# Shaping a Helical Minibinder Against a LytTR-Type Domain

We start with a 69-residue minibinder that lays its second and third helices against the strands and adjoining loops of its target, an HTH LytTR-type domain-containing protein from Bacillaceae. Nothing here is measured in the laboratory: structures and binding outcomes alike are computational predictions.

The target sequence: MKITIQEDDNCQETEVQITCRQTDSSILELVKILSISNKERLSGERNGELHLLQPESIYYIESVDNTVFLYDKNAVYQSSLKLYQIEESHFSPDLIRISKSVIVNLSKVEKLKPTLGRKLTATLTNGEKVIISRQYVPQLKHKLGLGKEE

The starting binder: QRNRRFPGIEVIAQHIPKEARPLARALARAFDNPEARARAQRLLNQLRPYVSPEDYERLREDFEQVYGQ

Structure prediction before any mutation:
């Protein structure tokens, strides 16, 4: 099997192209491995059932006493992943750590307001509020292009 | 602190199955944030199958104490 890596400064999204004579079980296994690496869904447990959740539907993720909860519009699910694992898995570019215990979905953030202690309060599209801790404010502003000097 | 502000939380801590204890702790933490009504509501709904109707009503009373409705 020949593997070629080509770097392109104009690349918008990493692309994998498989050229083969026919799609067999070995090719399907490669596709499965690649799909796991680019996993589009978070799994969450509720009432003993495993749910496959779209990352875009999650409002925020919270760790409480080493248990990770996924909050969508109307339900809460328990994840088997730790917050750092969710960050490293690249489920969505909009899932951003905002404190030691919380990851927020930026696509669900409607507005940001400064609050005491150099924190920010994010109001989500459903009216919920989450706090961006002081240590995480610079990274969030950088992600949004708000605090960067040109 | 033995914080007695939330009698429903205290009562269910004695009776709740082990697998539901993280939900109860998350609910208690949500009660420390008056802006977390929707979070607390999801957690309360999820706890319902693990508690008696009497204990659930005590949790609802705690919920109303924090969020007012």
């Amino acid at each position: 099997m020949k593997i070629t890596i080509q770097e392109d400064d104009n690349c918008q999204e990493t692309e994998v192209q498989i050229t083969c004579r026919q799609t067999d079980s070995s090719i399907l296994e490669l596709v499965k491995i690649l799909s796991i690496s680019n996993k589009e869904r978070l799994s969450g447990e509720r009432n003993g059932e495993l749910h496959l959740l779209q990352p875009e539907s999650i409002y925020y993720i919270e760790s409480v006493d080493n248990t990770v909860f996924l909050y969508d519009k109307n339900a809460v699910y328990q994840s088997s992943l730790k917050l750092y694992q969710i960050e490293e898995s690249h489920f969505s570019p909009d899932l951003i750590r905002i404190s030691k215990s919380v990851i927020v979905n930026l696509s669900k953030v409607e507005k940001l307001k400064p609050t005491l202690g150099r924190k920010l309060t994010a109001t989500l599209t459903n009216g919920e509020k989450v706090i961006i801790s002081r240590q995480y404010v610079p990274q969030l502003k950088h992600k949004l292009g708000l605090g960067k000097e040109e | 602190q033995r914080n007695r502000r939330f009698p429903g939380i205290e009562v269910i801590a004695q009776h709740i199955p082990k697998e539901a204890r993280p939900l109860a702790r998350a609910l208690a933490r949500a009660f420390d944030n008056p802006e977390a009504r929707a979070r607390a509501q999801r957690l309360l709904n999820q706890l319902r199958p693990y508690v008696s109707p009497e204990d659930y009503e005590r949790l609802r009373e705690d919920f109303e104490q924090v969020y007012g409705q």

On the binder's helix 2, Pro22, Leu23, Ala26 and Arg29 rest on a patch formed by the target's Val64, Thr67 and Phe69, while Arg25 pairs with target Asp65. On helix 3, Arg39 and Arg42 form salt bridges with target Glu62 and Glu128, respectively, and Leu43 lies against target Tyr71 and Val76. Further along, binder Gln46 hydrogen-bonds to target Arg46 and Asn47.

Each variant is made from, and compared with, the best design so far, which we call the incumbent.

## The rim of the interface

Does Glu35Asp cost us anything in binding? No, it is predicted to gain binding, and this variant becomes the incumbent. Glu35, in the binder loop before helix 3, leans on target Lys129. Aspartate keeps the charge but is one carbon shorter, and it makes no lasting contact with the target. The contacts leave this gain unexplained.

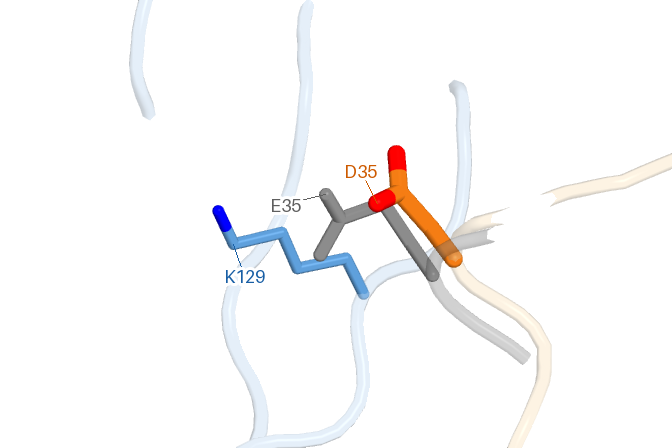
Glu35Asp beside target Lys129, with the old side chain in gray, the new one in orange and target residues in blue. Throughout, dashed lines are the polar contacts of just the one model drawn; the text counts only contacts that most of the models share.

Suppose Glu19His were introduced. What would happen to binding? It would be expected to weaken, so Glu19 stays. This helix 2 residue only grazes target Gln78, yet with histidine the complex has no reliable modelled arrangement. So faint a contact does little to explain the loss.

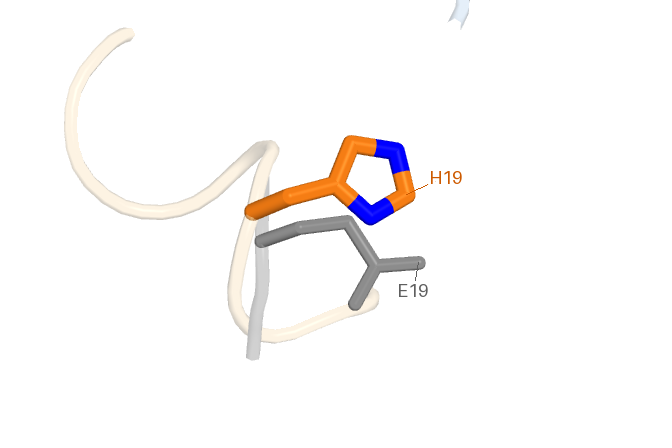
Glu19His, with no target residue near enough to be drawn.

How would Ala38Glu change the interaction? It is predicted to weaken it, and the incumbent stands. Ala38, on the binder's helix 3, sits against target Glu128, and the variant cannot be placed with confidence. A reasonable inference is that the new carboxylate is repelled by the one on the target.

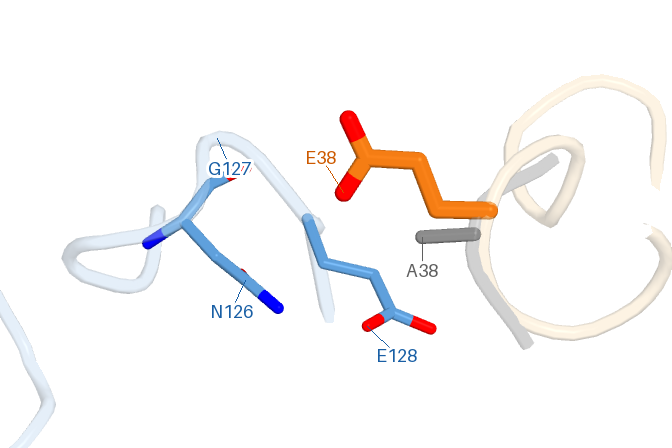
Ala38Glu with target Asn126, Gly127 and Glu128.

## Helix 2 and the Phe69 patch

Does Pro22Asp do anything to binding at all? Yes, it weakens the predicted binding, and we keep proline. Both side chains touch target Thr67, but in the variant, binder Arg39 loses a backbone hydrogen bond with target Glu128. Proline is rigid, uncharged and well suited to the start of a helix, so replacing it may subtly change how the binder sits.

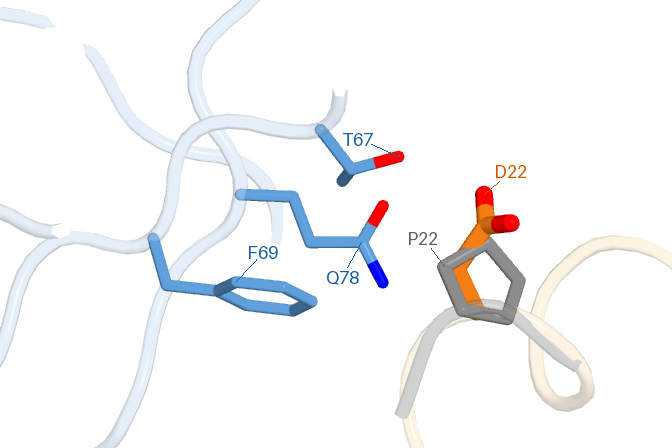
Pro22Asp with target Thr67, Phe69 and Gln78.

Tell me whether Ala26Ser affects how the binder binds. It seems to: computed binding weakens sharply, and the mutation is dropped. The methyl group of Ala26 nestles against target Val64 and Phe69, whereas serine leaves the binder's position uncertain. Its hydroxyl adds a little bulk and would probably give up water in this greasy spot without finding a good partner.

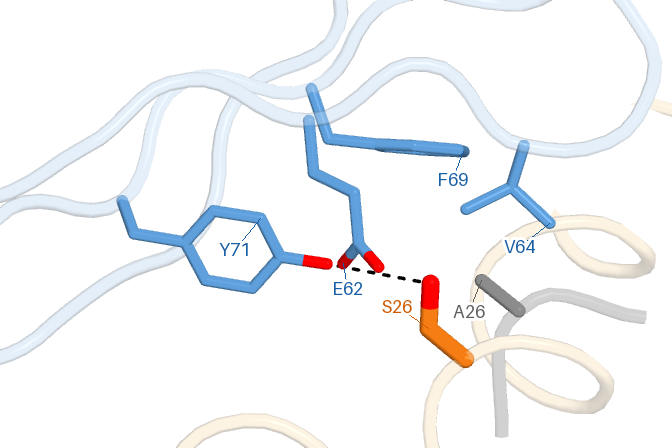
Ala26Ser with target Glu62, Val64, Phe69 and Tyr71.

## Across the two helices

Good or bad for binding: Arg39Met? Very bad, by prediction, so arginine stays. From helix 3, Arg39 lies along target Tyr60, Glu62 and Tyr71. It makes a salt bridge with Glu62, a hydrogen bond with Tyr60 and a backbone hydrogen bond with Glu128. Methionine yields no dependable complex. It can imitate arginine's long stem, but the missing charge presumably leaves Glu62 without its partner.

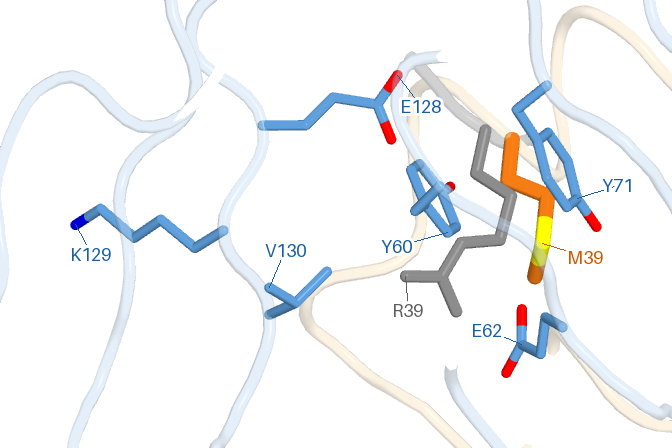
Arg39Met with target Tyr60, Glu62, Tyr71 and Glu128 among its neighbours.

Does Leu23Tyr cost us anything? No, predicted binding improves, and we have a new incumbent, carrying Asp35 and Tyr23. Leucine at this helix 2 position touches only target Phe69. Tyrosine keeps that contact and extends to target Val76 and Gln78, although binder Gln46 no longer rests against target Arg46. A broad ring with a polar tip plausibly suits a surface that runs from hydrophobic to polar.

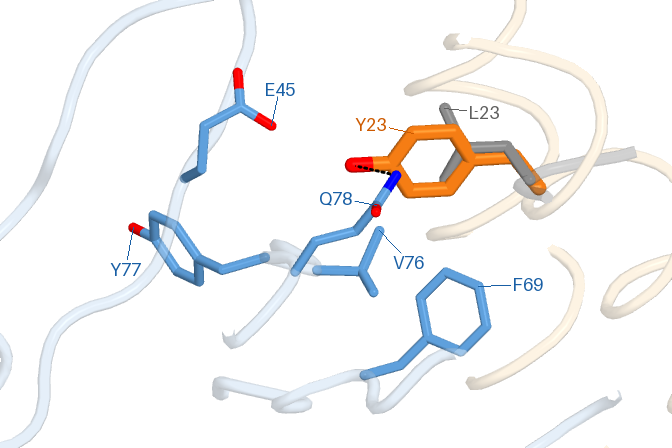
Leu23Tyr with target Glu45, Phe69, Val76, Tyr77 and Gln78.

Suppose we introduce Arg39Leu. What happens to binding? It is expected to weaken greatly, and the incumbent is unchanged. Arginine's contacts with target Tyr60, Glu62, Tyr71 and Glu128 give way to a model with no clear docking. Branched leucine fares much as flexible methionine does, which suggests that hydrophobic bulk cannot stand in for a positive charge beside Glu62.

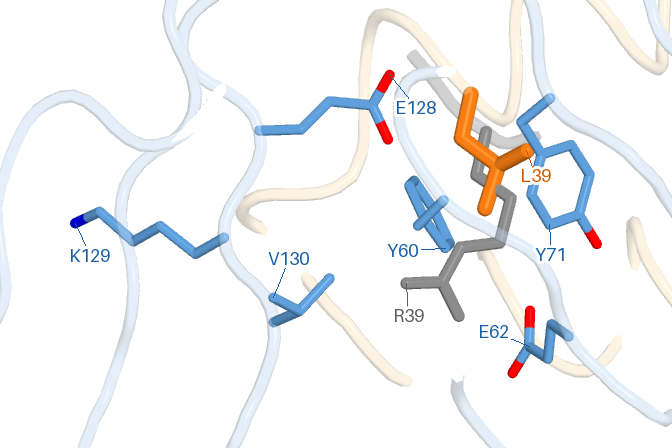
Arg39Leu with target Tyr60, Glu62, Tyr71 and Glu128 among its neighbours.

How would Leu43Ala change the interaction? It would weaken it severely in the prediction, so Leu43 remains. This helix 3 leucine fits against target Tyr71 and Val76, and with alanine no convincing placement emerges. Trimming the side chain to a methyl group probably leaves a hollow where nonpolar surfaces should meet.

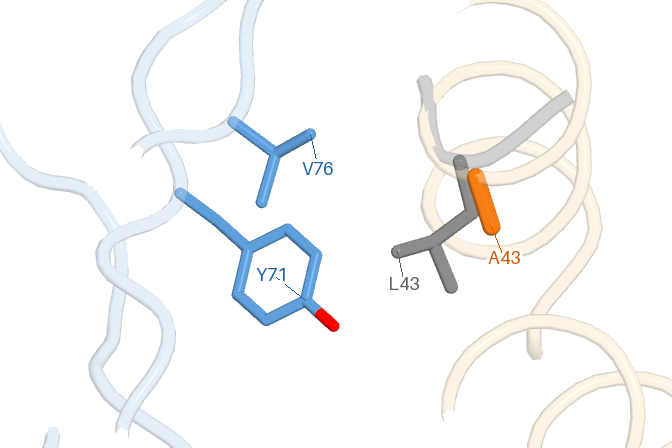
Leu43Ala, overlaid on the incumbent's pose, with target Tyr71 and Val76.

Does Arg39Glu + Arg42Glu do anything to binding? Yes, modelled binding falls steeply, and neither mutation is kept. We have seen what Arg39 does. One turn along helix 3, Arg42 pairs with target Glu128, hydrogen-bonds to Tyr60 and to the backbone of Asp72 and Lys73, and lies across Tyr71, Asn74, Ala75 and Val76.

With both charges reversed, the binder has no trustworthy position. Glutamates would face acidic partners and could not donate those hydrogen bonds. Because the mutations come together, we cannot say how much of the loss belongs to each.

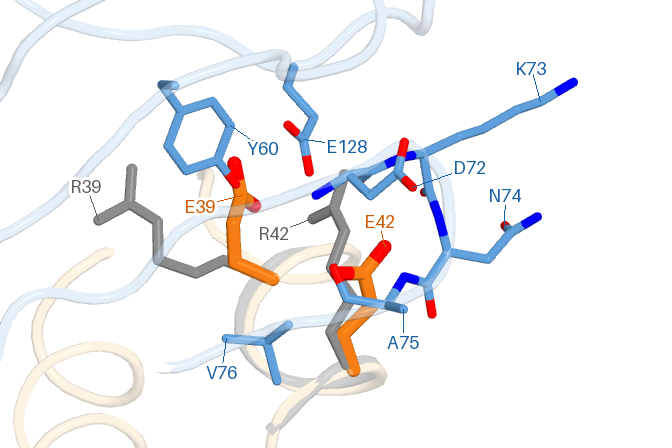
Arg39Glu + Arg42Glu, overlaid on the incumbent's pose, with target Tyr60, Asp72 through Val76, and Glu128.

## The early turns of helix 2

Tell me whether Pro22Tyr affects binding. It appears to: predicted binding is much weaker, and proline stays. In the incumbent, Pro22 touches target Phe69 as well as Thr67, while the tyrosine variant finds no assured fit. The ring that helps at position 23 may simply be too large where a compact proline already meets the target.

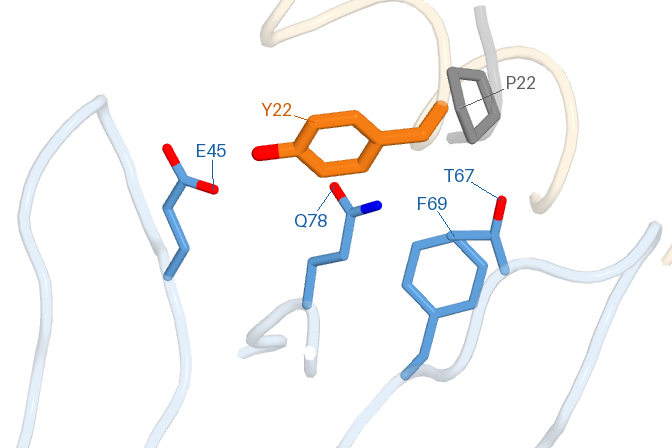
Pro22Tyr with target Glu45, Thr67, Phe69 and Gln78.

Good or bad for binding: Ala26Val? Decidedly bad in the computation, so we keep alanine. Its snug contact with target Val64 and Phe69 is replaced by an unresolved arrangement. Valine is hydrophobic, so polarity cannot be the whole story at this position. Taken with serine, it suggests that there is little room for more than a methyl group, and valine's branching also suits a helix poorly.

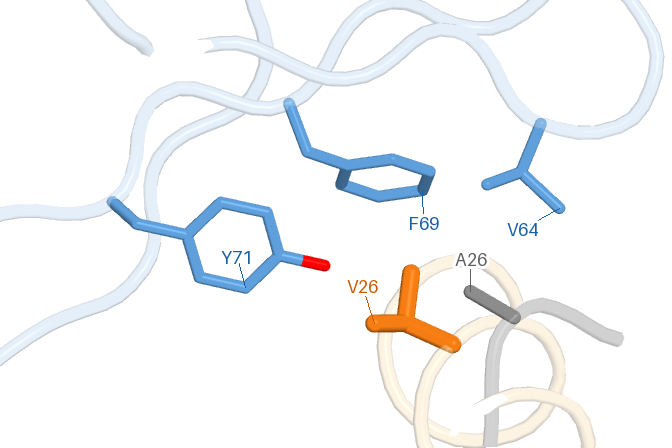
Ala26Val with target Val64, Phe69 and Tyr71.

Does Pro22Asn cost us anything? Yes, some predicted binding is lost, and the incumbent holds. Asparagine still touches target Thr67, and it now contacts and hydrogen-bonds to target Gln78, but it gives up proline's contact with Phe69. A new hydrogen bond need not be a net gain. With aspartate, tyrosine and asparagine all falling short, proline's compact, rigid shape looks like what matters.

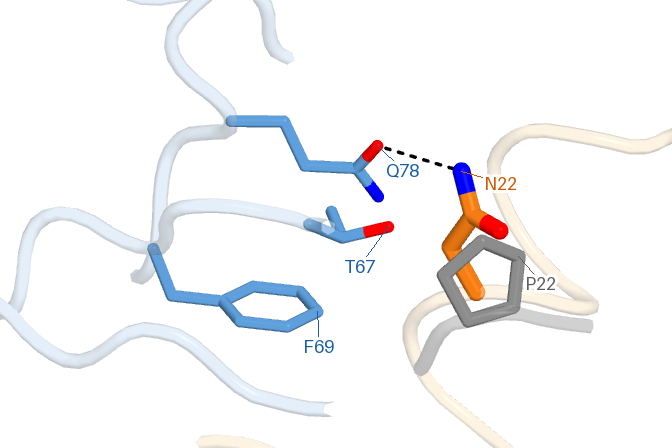
Pro22Asn with target Thr67, Phe69 and Gln78.

## Around Glu128, Val64 and Tyr71

Suppose Ala38Arg were introduced. What would happen? Binding would likely improve, by prediction, and Arg38 joins Asp35 and Tyr23 in the incumbent. Alanine touches only target Glu128. Arginine keeps that contact, reaches target Asn126 and hydrogen-bonds to its backbone. Elsewhere, binder Glu19 gains a backbone hydrogen bond with target Gln78, and binder Arg29 gains a salt bridge with target Asp65.

Recall how glutamate fares at position 38. The contrast suggests that this acidic edge welcomes a long, positive hydrogen-bond donor, even though Arg38 shows no salt bridge of its own.

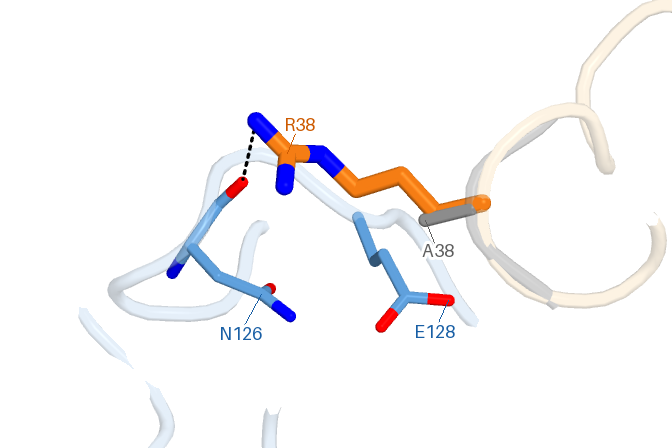
Ala38Arg with target Asn126 and Glu128.

How would Ala26Val change the interaction now that Arg38 is present? It is again predicted to weaken it greatly, and again we keep alanine. Ala26 still sits against target Val64 and Phe69, and valine still leaves the docking in doubt. A gain on helix 3 apparently does nothing to relieve crowding under helix 2.

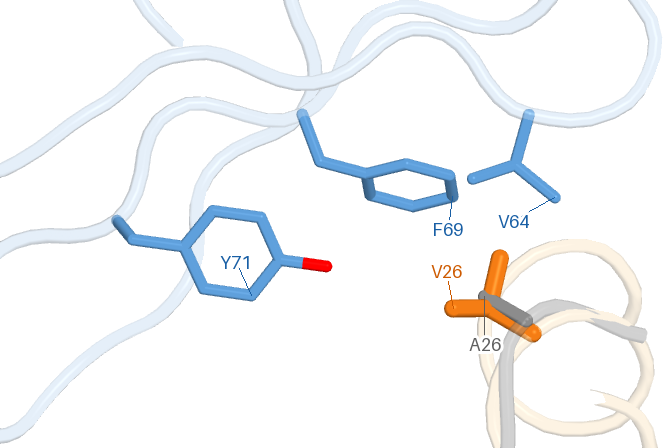
Ala26Val with target Val64, Phe69 and Tyr71.

Does Arg29Lys + Arg39Lys do anything to binding? Yes, it strengthens the computed binding, and both lysines enter the incumbent. On helix 2, Lys29 keeps arginine's contact with target Val64 but loses the salt bridge to Asp65. On helix 3, Lys39 still lies against target Tyr60 and Tyr71 and still pairs with Glu62, though the hydrogen bond to Tyr60 is gone.

The contacts do not explain the gain, and neither mutation can be credited alone. Still, lysine is tolerated at position 39 where methionine and leucine are not, which points to positive charge as the essential feature.

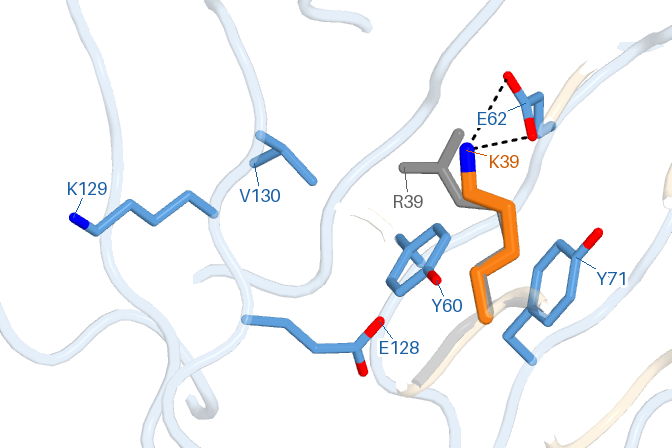
The Arg39Lys mutation with target Tyr60, Glu62, Tyr71 and Glu128 among its neighbours.

Tell me whether Leu43Asn affects binding. It seems to: predicted binding drops a long way, and leucine stays. Asparagine hydrogen-bonds to target Tyr71, and binder Arg25 gains close contact with target Asp65, but leucine's packing against Tyr71 and Val76 disappears. Asparagine is near leucine in size, so together with alanine it implies that this site needs both bulk and hydrophobic character.

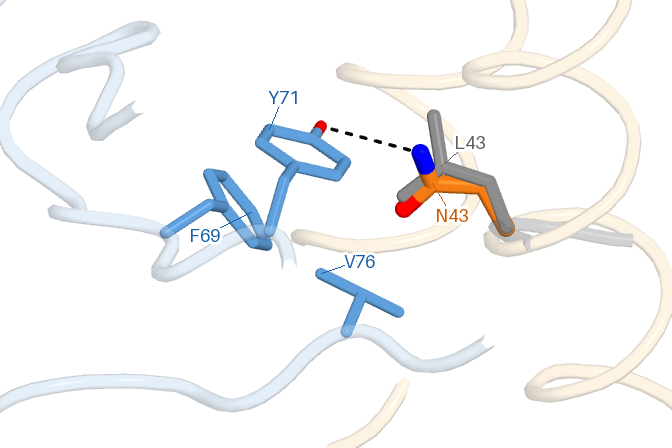
Leu43Asn with target Phe69, Tyr71 and Val76.

## The interface as a whole

The best design carries Leu23Tyr + Arg29Lys + Glu35Asp + Ala38Arg + Arg39Lys. It is predicted to bind far better than the starting design, and its interface is modelled with confidence.

Its sequence: QRNRRFPGIEVIAQHIPKEARPYARALAKAFDNPDARRKAQRLLNQLRPYVSPEDYERLREDFEQVYGQ

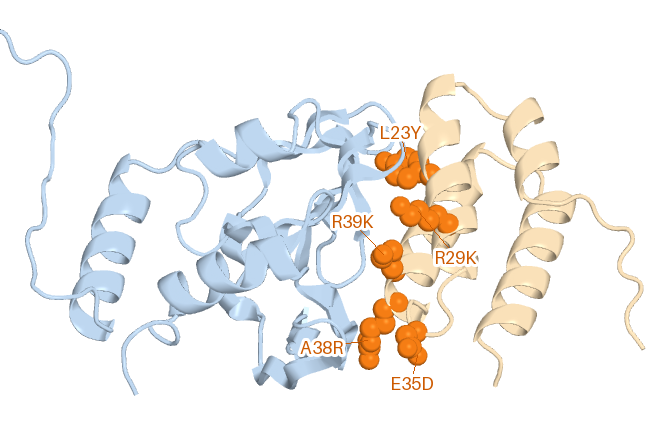
The final complex, with the target in pale blue, the binder in pale orange and the side chains that differ from the start as orange spheres.

So what does this target want from a binder? The predictions favor a closely fitted nonpolar centre. On helix 2, that means compact proline at 22 and tiny alanine at 26 against target Phe69, with tyrosine at 23 spreading toward Val76 and Gln78. On helix 3, it means a full-sized hydrophobic side chain, leucine, at 43 against target Tyr71 and Val76.

Around that centre, they favor positive charge: lysine or arginine at 39 for target Glu62, and arginine at 38 beside target Asn126 and Glu128. Binder Arg42 keeps its extensive network throughout the improved designs, though it is never mutated alone. Other supporting contacts come from binder Glu19 with target Gln78, Arg25 with Asp65, Lys29 with Val64, Gln46 with Arg46 and Asn47, and Tyr50 with Asn47. Aspartate is preferred to glutamate at 35, for reasons the contacts do not reveal.

The predictions argue against acidic residues facing the target's glutamates, an uncharged side chain at 39, anything larger than alanine at 26, and a small or polar residue at 43. They also discourage replacing Pro22 or putting histidine at 19. At both 22 and 43, a new hydrogen bond fails to make up for lost nonpolar packing.